# Fitting a nanobody to a helix and its neighboring loops

The surface this nanobody covers centers on a helix near the target's C-terminus and spreads onto the loops beside it. The target is a Planctomicrobium piriforme protein annotated as "protein required for attachment to host cells."

Target sequence: MSYRREPRISNDTWILVADRAHAVVYHSIWPELAKLEPVQSLNHPEGSAHRDDVLTDRPGRFAAPGVPMQSGEPQTDFRHRTANDFAVELVDRLEQGRNNNEFGRLIVVAPPLFLGVLRDRYSAPLAKTIVLELDKELAEASTPEIADHVRQHLAEAVATT

Starting nanobody: QVQLVETGGGLVQAGGSLRLSCAASGNIRSIIVMGWFRQAPGKQRELVAAILSDEYTRYADSVKGRFTISRDNTKGSVYLQMNSLKPEDTAVYYCAALVQNYSGELKNYWGRGTQVTVSS

In silico complex, binder last:
Amino acid sequence: MSYRREPRISNDTWILVADRAHAVVYHSIWPELAKLEPVQSLNHPEGSAHRDDVLTDRPGRFAAPGVPMQSGEPQTDFRHRTANDFAVELVDRLEQGRNNNEFGRLIVVAPPLFLGVLRDRYSAPLAKTIVLELDKELAEASTPEIADHVRQHLAEAVATT
Amino acid sequence: QVQLVETGGGLVQAGGSLRLSCAASGNIRSIIVMGWFRQAPGKQRELVAAILSDEYTRYADSVKGRFTISRDNTKGSVYLQMNSLKPEDTAVYYCAALVQNYSGELKNYWGRGTQVTVSS
Repeated sequence: MSYRREPRISNDTWILVADRAHAVVYHSIWPELAKLEPVQSLNHPEGSAHRDDVLTDRPGRFAAPGVPMQSGEPQTDFRHRTANDFAVELVDRLEQGRNNNEFGRLIVVAPPLFLGVLRDRYSAPLAKTIVLELDKELAEASTPEIADHVRQHLAEAVATT
Repeated sequence: QVQLVETGGGLVQAGGSLRLSCAASGNIRSIIVMGWFRQAPGKQRELVAAILSDEYTRYADSVKGRFTISRDNTKGSVYLQMNSLKPEDTAVYYCAALVQNYSGELKNYWGRGTQVTVSS
């Protein structure tokens, strides 16, 4: 005879609401998802705000005759690298929270592209805490608005699995 | 891990009312959402109404204003009050629960269904 004990899942719930430049981690006590308390705000200045810098001094550059222009090089995918850097920071914070038993359930809200960047970085134990991923741009939304979207999509999730 | 039992189905004249009940047992603390679905002959199963543990509700457009989902937090039961019934509401009605399983994945559990028949 075999059987499994049910794991205990803490009622502490984190809701990450992020885009590539801003994130807020909210806390709720399951099942009261309408009451969201911010835990931490994180910001990652866009690469566009990086000054360019820009440059303090700038030598002229020009191709001499006969020198081929380099081809095939990436434009800049600086925004991609910046999003990856922020995702590392966010996932590290989520992993710290999980390791410190600050939540048992995780909800992730982010635009579709950034959700994919985050997914690439989750550890398996962290991924197992996720009860909902919502591909919405809600980083500047009010807490009632966030709560309504989350609850609406949880209600719909009963149909999709 | 979760068992769901529906009661309250039956035959009713158009314009009439029925109340469906669903009792959940087992590890009900792992339930995230409970709801009612229906399936008419030859059609796909569709959501009728869902309710979260904080009593947030969602309804299919076709039943909004006529059907009400509710829950009894002390008993772990969910109910569907169906008013102004139409022949188009004829279907097998299923209670369903969305549960987070041991591996962290979301999984549905379903009752066996109860027949609702609305005659004209």

All structures and outcomes here are computed predictions, untested by experiment. Numbering runs sequentially along each chain, without an antibody scheme. Every edit is to the binder, whose binding loops are CDR1, CDR2 and CDR3.

## The helix face and the N-terminal rim

Round 1 makes p.Leu52Ile in CDR2, where leucine rests against the target's Arg151, Leu154 and Ala155. The variant is predicted to bind about as well as the starting design, so leucine stays. Isoleucine reaches only Arg151, and the pose shifts: binder Asp54 loses its salt bridge to target Arg151, while binder Arg58 gains one to target Asp148. These changes may roughly cancel.

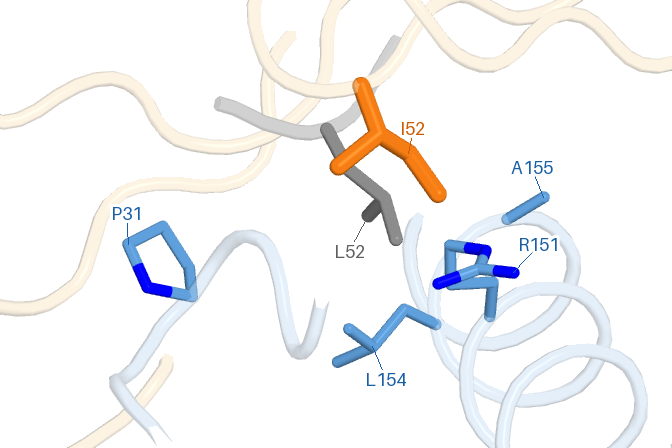
The p.Leu52Ile edit, with the old side chain gray, the new one orange, and target Pro31, Arg151, Leu154 and Ala155 blue. Here and below, any dashes link polar atoms that lie close in one sampled model; the text counts only contacts that most of the models share.

Round 2 replaces the same helix-facing leucine with p.Leu52Ser. Relative to the best design so far, this makes a far poorer predicted binder. No reliable pose emerges. Small, polar serine probably cannot supply the nonpolar bulk that leucine and isoleucine share.

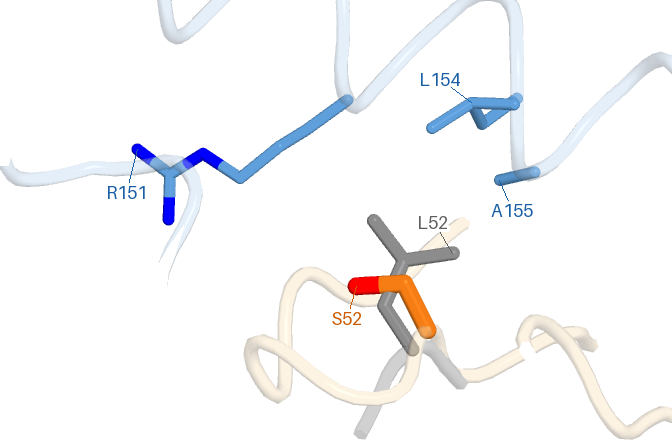
The p.Leu52Ser variant laid onto the earlier pose, beside target Arg151, Leu154 and Ala155.

Round 3 makes p.Tyr102Gly in CDR3, removing a ring that lies against the target's Arg4, Arg5 and Pro7. Neither the variant nor the best design so far is clearly the better predicted binder, and tyrosine stays. Glycine only grazes Pro7, suggesting that the ring's contacts add little.

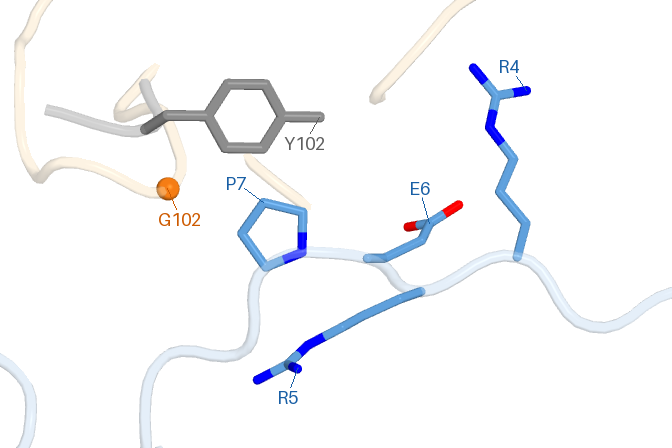
The p.Tyr102Gly edit near target Arg4, Arg5, Glu6 and Pro7.

Round 4 tries p.Val33Trp in CDR1, where valine sits against the target's Leu154, Ala155 and Val158. The mutant is expected to bind far less avidly than the best design so far. Its placement is uncertain, plausibly because tryptophan's double ring cannot fit so close to the helix.

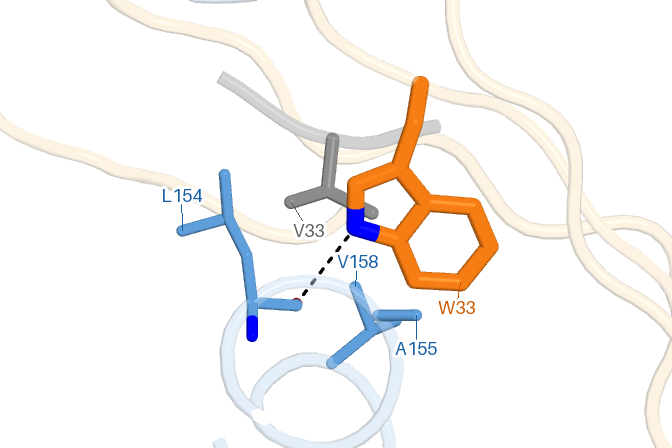
The p.Val33Trp edit with target Leu154, Ala155 and Val158.

Round 5 pairs p.Tyr56His in CDR2 with p.Leu106Ser in CDR3. The tyrosine contacts target Arg151 and Gln152, and the leucine meets target Val131. The variant is predicted to bind much worse and has no dependable pose. Both edits reduce nonpolar surface, and either or both could be responsible.

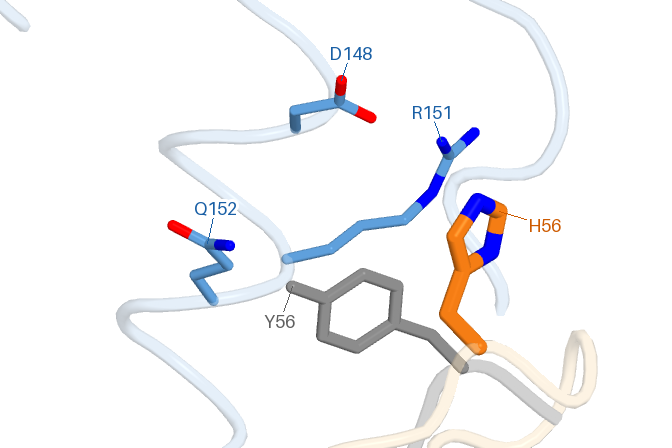
The p.Tyr56His edit with target Asp148, Arg151 and Gln152.

Round 6 returns to the tyrosine beside target Arg4, Arg5 and Pro7 with p.Tyr102Pro. This makes a predicted binder roughly equivalent to the best design so far, and is not kept. Proline merely brushes target Ile9. Since flexible glycine and rigid proline are both tolerated, this position seems undemanding.

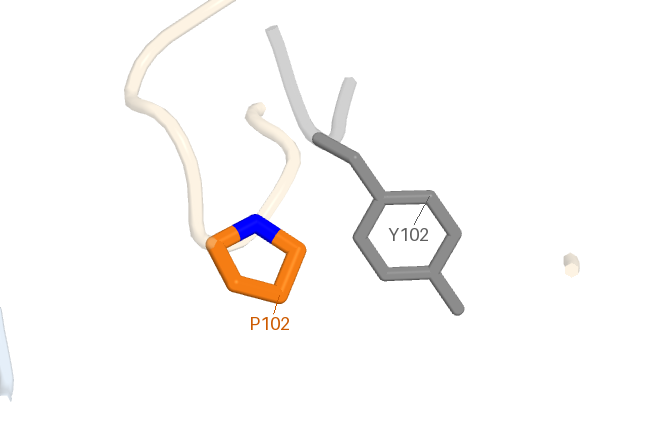
The p.Tyr102Pro edit, with the old binder laid onto the new pose and no target residue close enough to draw.

## Along the helix to the C-terminus

Round 7 makes p.Asn108Thr in CDR3. The asparagine hydrogen-bonds to the backbone of target Val158 and Thr161, and also touches and hydrogen-bonds to the Thr161 side chain. Of the two designs, the better predicted binder is the variant, which is carried forward.

Threonine keeps the backbone bonds and leans on Val158. Binder Leu98 gains contact with target Thr161, while binder Ala50 leaves target Ala155. Threonine probably suits this spot by offering both a hydroxyl for bonding and a methyl for packing.

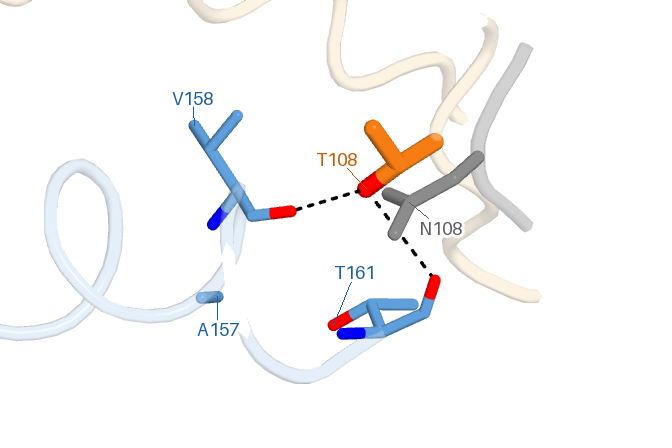
The p.Asn108Thr edit with target Ala157, Val158 and Thr161.

Round 8 combines p.Asp54Leu in CDR2 with p.Lys107Arg in CDR3. The aspartate forms a salt bridge with target Arg151, and the lysine skims target Thr161. The mutant is expected to bind less avidly than the best design so far. Leucine finds no lasting contact, arginine still only skims Thr161, and binder Ser53 loses target Pro31. The missing charge pair is a likely cause, though neither edit is tested alone.

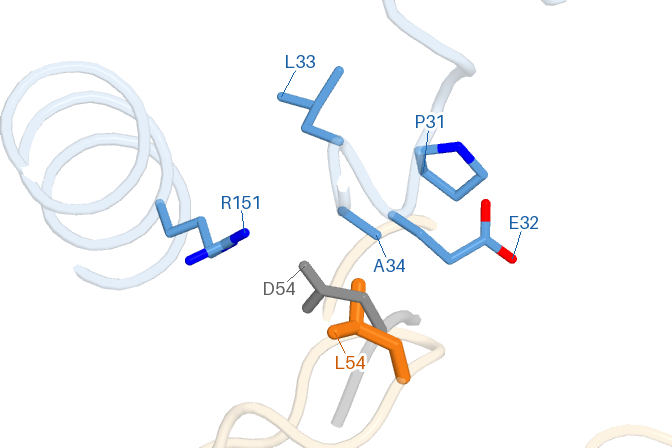
The p.Asp54Leu edit with target Pro31, Glu32, Leu33, Ala34 and Arg151.

## The loop patch and the helix flanks

Round 9 makes p.Ser53Thr in CDR2 and p.Gly104Leu in CDR3. The serine rests on target Pro31, while the glycine hardly reaches target Lys128, Ile130 and Val131. The variant is predicted to bind far better, and both edits are kept.

Threonine still meets Pro31, and leucine settles among target Ile9, Arg105, Thr129 and Val131. Binder Ile32 now also touches Pro31, and binder Gln100 hydrogen-bonds to target Trp30. Leucine plausibly buries surface that glycine leaves open, but threonine may share the credit.

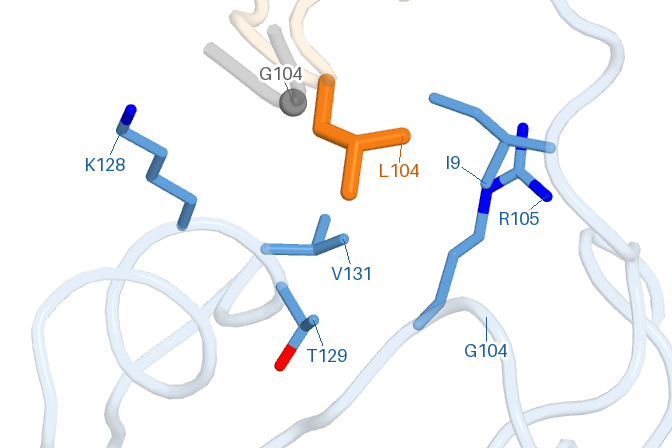
The binder's p.Gly104Leu edit among target Ile9, Arg105, Lys128, Thr129 and Val131.

Round 10 tries p.Leu104Trp and p.Thr108Val. The leucine occupies the patch just described, and the threonine bonds to the backbone of target Val158. Relative to the best design so far, the pair makes a far poorer predicted binder. Tryptophan retains only target Ile9 and Arg105, while valine touches target Val158 and Thr161 but has no hydroxyl to bond with. Poor fit and the lost bond may both contribute.

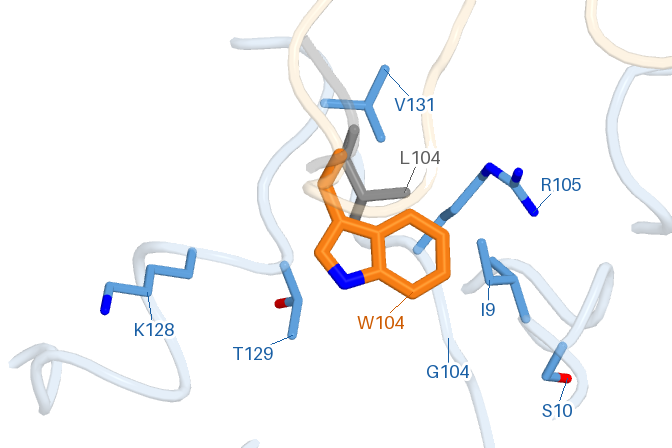
The p.Leu104Trp edit with target Ile9, Arg105, Thr129 and Val131.

Round 11 makes p.Ile32His in CDR1 and p.Leu98Val in CDR3. The isoleucine lies on target Trp30 and Pro31, and the leucine spans target Ala157, Val158 and Thr161. The better predicted binder, by a wide margin, is the best design so far.

Histidine keeps both neighbors, but valine reaches only Val158, and binder Thr108 loses its backbone bond. A shorter side chain at 98 or a more polar one at 32 could loosen the packing.

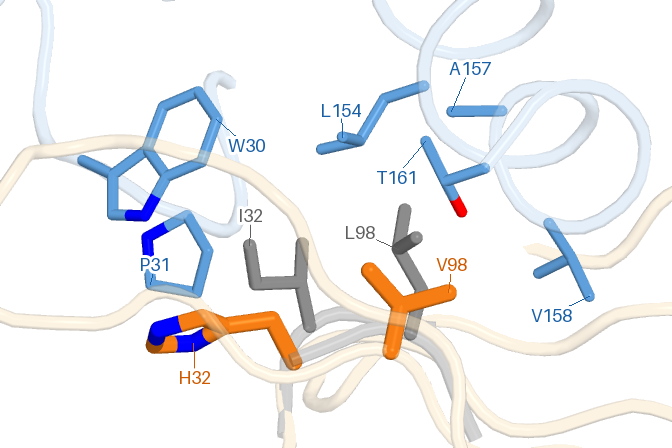
The p.Ile32His and p.Leu98Val edits with target Trp30, Pro31, Ala157, Val158 and Thr161.

Round 12 pairs p.Tyr56Gln with p.Thr108Phe, replacing the ring on target Arg151 and Gln152 and the hydroxyl bonded to target Val158. The mutant is expected to bind far less avidly than the best design so far. Without a trustworthy pose, contacts cannot explain this, though glutamine lacks tyrosine's flat face and phenylalanine cannot make threonine's bond.

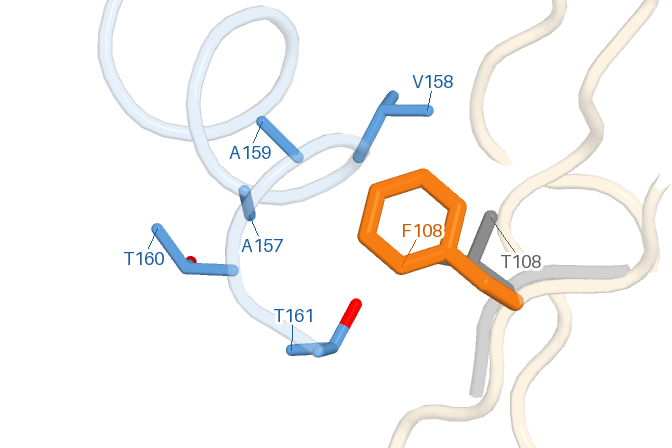
The variant carrying p.Thr108Phe laid onto the earlier pose, beside target Ala157 through Thr161.

Round 13 makes p.Leu106Ile and p.Thr108Ser. The leucine now lightly brushes target Val131, Leu132, Leu154 and Thr161, while the threonine holds target Val158. The variant is predicted to bind worse. Isoleucine meets target Trp30 and Thr161, and serine bonds to the backbone of Val158 and Thr161. Binder Tyr56 loses target Gln152, but other contacts appear, leaving no clear explanation.

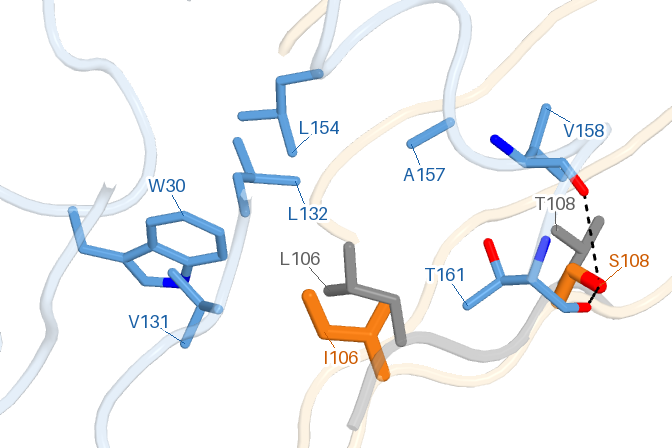
The p.Leu106Ile and p.Thr108Ser edits with target Trp30, Val131, Val158 and Thr161.

Round 14 tries p.Leu104Phe alone, at the leucine among target Ile9, Arg105, Thr129 and Val131. Relative to the best design so far, it makes a poorer predicted binder. Phenylalanine gains target Lys128 but gives up Arg105 and Val131. Together with the tryptophan variant, this suggests that a branched aliphatic chain fits here better than a flat ring.

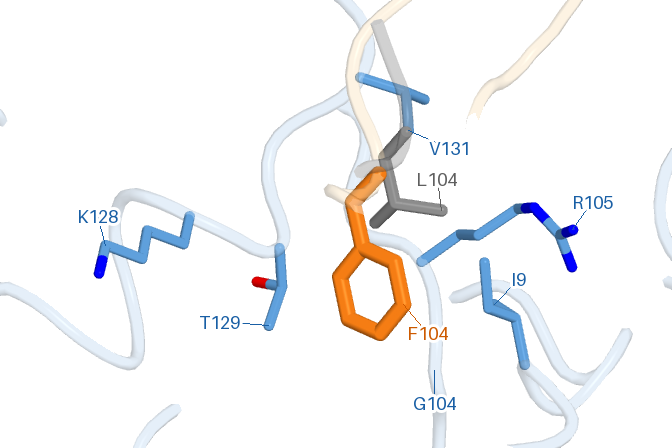
The p.Leu104Phe edit with target Ile9, Arg105, Lys128, Thr129 and Val131.

## Around target Trp30 and the adjoining helix

Round 15 combines p.Ile32Met and p.Tyr56Trp. The isoleucine contacts target Trp30 and Pro31, and the tyrosine contacts target Arg151 and Gln152. Of the two designs, the better predicted binder is the best design so far. Methionine loses Pro31. Tryptophan keeps tyrosine's partners, but binder Leu52 and Arg58 lose helix contacts. The larger ring may crowd its neighbors, though methionine's effect cannot be separated out.

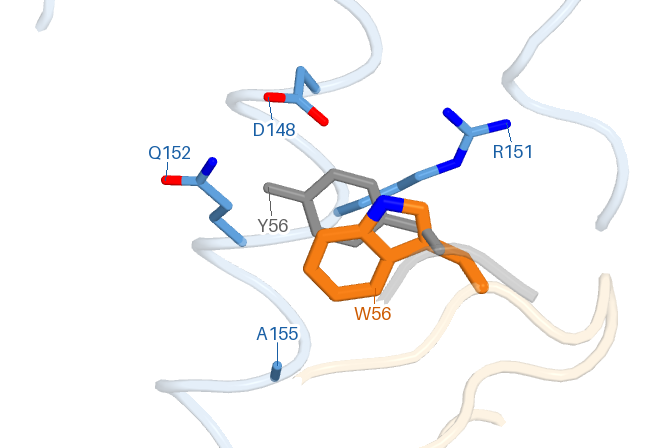
The p.Tyr56Trp edit with target Asp148, Arg151, Gln152 and Ala155.

Round 16 makes p.Gln100Glu in CDR3. The glutamine hydrogen-bonds to target Trp30 and Arg105 and lies against target Trp30 and Val131. The mutant is expected to bind more avidly than the best design so far, and replaces it. Glutamate keeps the Trp30 bond and forms a salt bridge with Arg105, while binder Ile32 gains target Leu154. Because the two side chains are so alike in shape, charge is the likely reason.

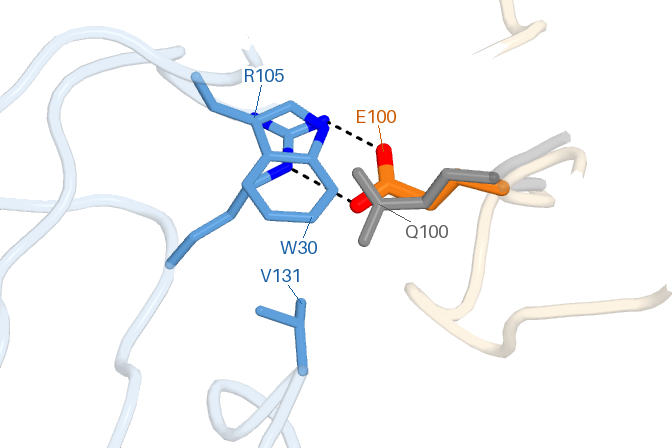
The p.Gln100Glu edit with target Trp30, Arg105 and Val131.

Round 17 tries p.Thr108Tyr, at the threonine that touches target Val158 and bonds to its backbone. The variant is predicted to bind worse. Tyrosine covers target Ala157, Val158 and Thr161 without making that bond, and binder Ile32, Val33 and Leu52 each lose contact with part of the helix. The ring probably holds its hydroxyl too far out and disturbs the central packing.

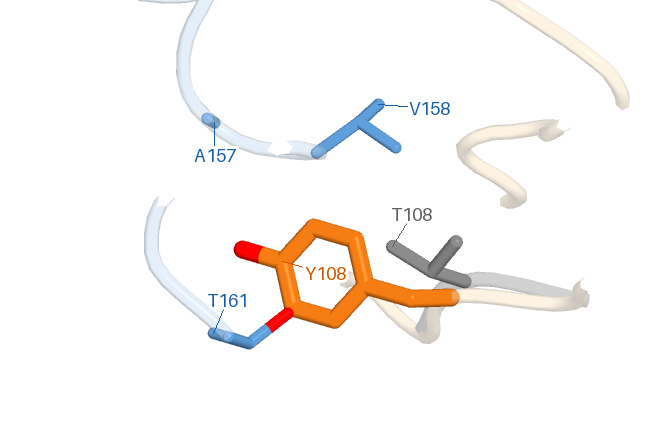
The p.Thr108Tyr edit with target Ala157, Val158 and Thr161.

## The whole interface

The best design overall carries p.Ser53Thr, p.Gln100Glu, p.Gly104Leu and p.Asn108Thr. It is predicted to bind far better than the start, with a confidently modelled interface.

Final nanobody: QVQLVETGGGLVQAGGSLRLSCAASGNIRSIIVMGWFRQAPGKQRELVAAILTDEYTRYADSVKGRFTISRDNTKGSVYLQMNSLKPEDTAVYYCAALVENYSLELKTYWGRGTQVTVSS

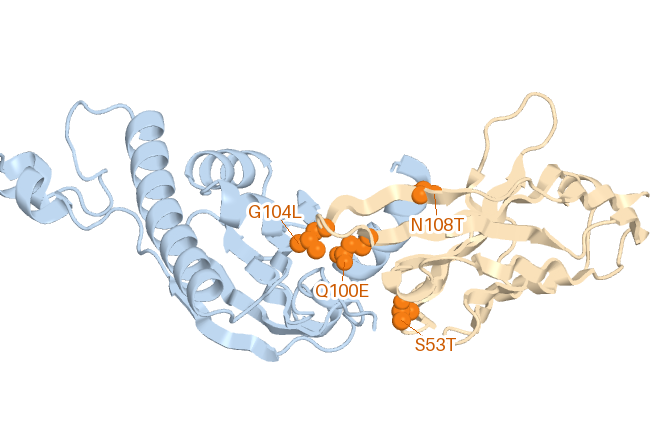
The final complex, with the target pale blue, the binder pale orange and side chains that differ from the start as orange spheres.

The predictions favor closely fitted nonpolar side chains along the target's helix, supplied by binder Val33, Leu52 and Leu98, alongside the unedited framework residue Phe37. Isoleucine is tolerated at 52, but serine there and tryptophan at 33 are strongly disfavored. Binder Ile32, Tyr56 and Leu106 also look worth keeping, though that evidence comes from paired edits.

Around this core, the predictions favor an acid at binder position 100 facing target Arg105, and probably another at 54 facing target Arg151. Binder position 104 does best with leucine, introduced together with Thr53, and 108 with threonine, a compact hydrogen-bond donor for the target's backbone. Aromatic rings are disfavored at both 104 and 108, whereas binder position 102 tolerates very different residues.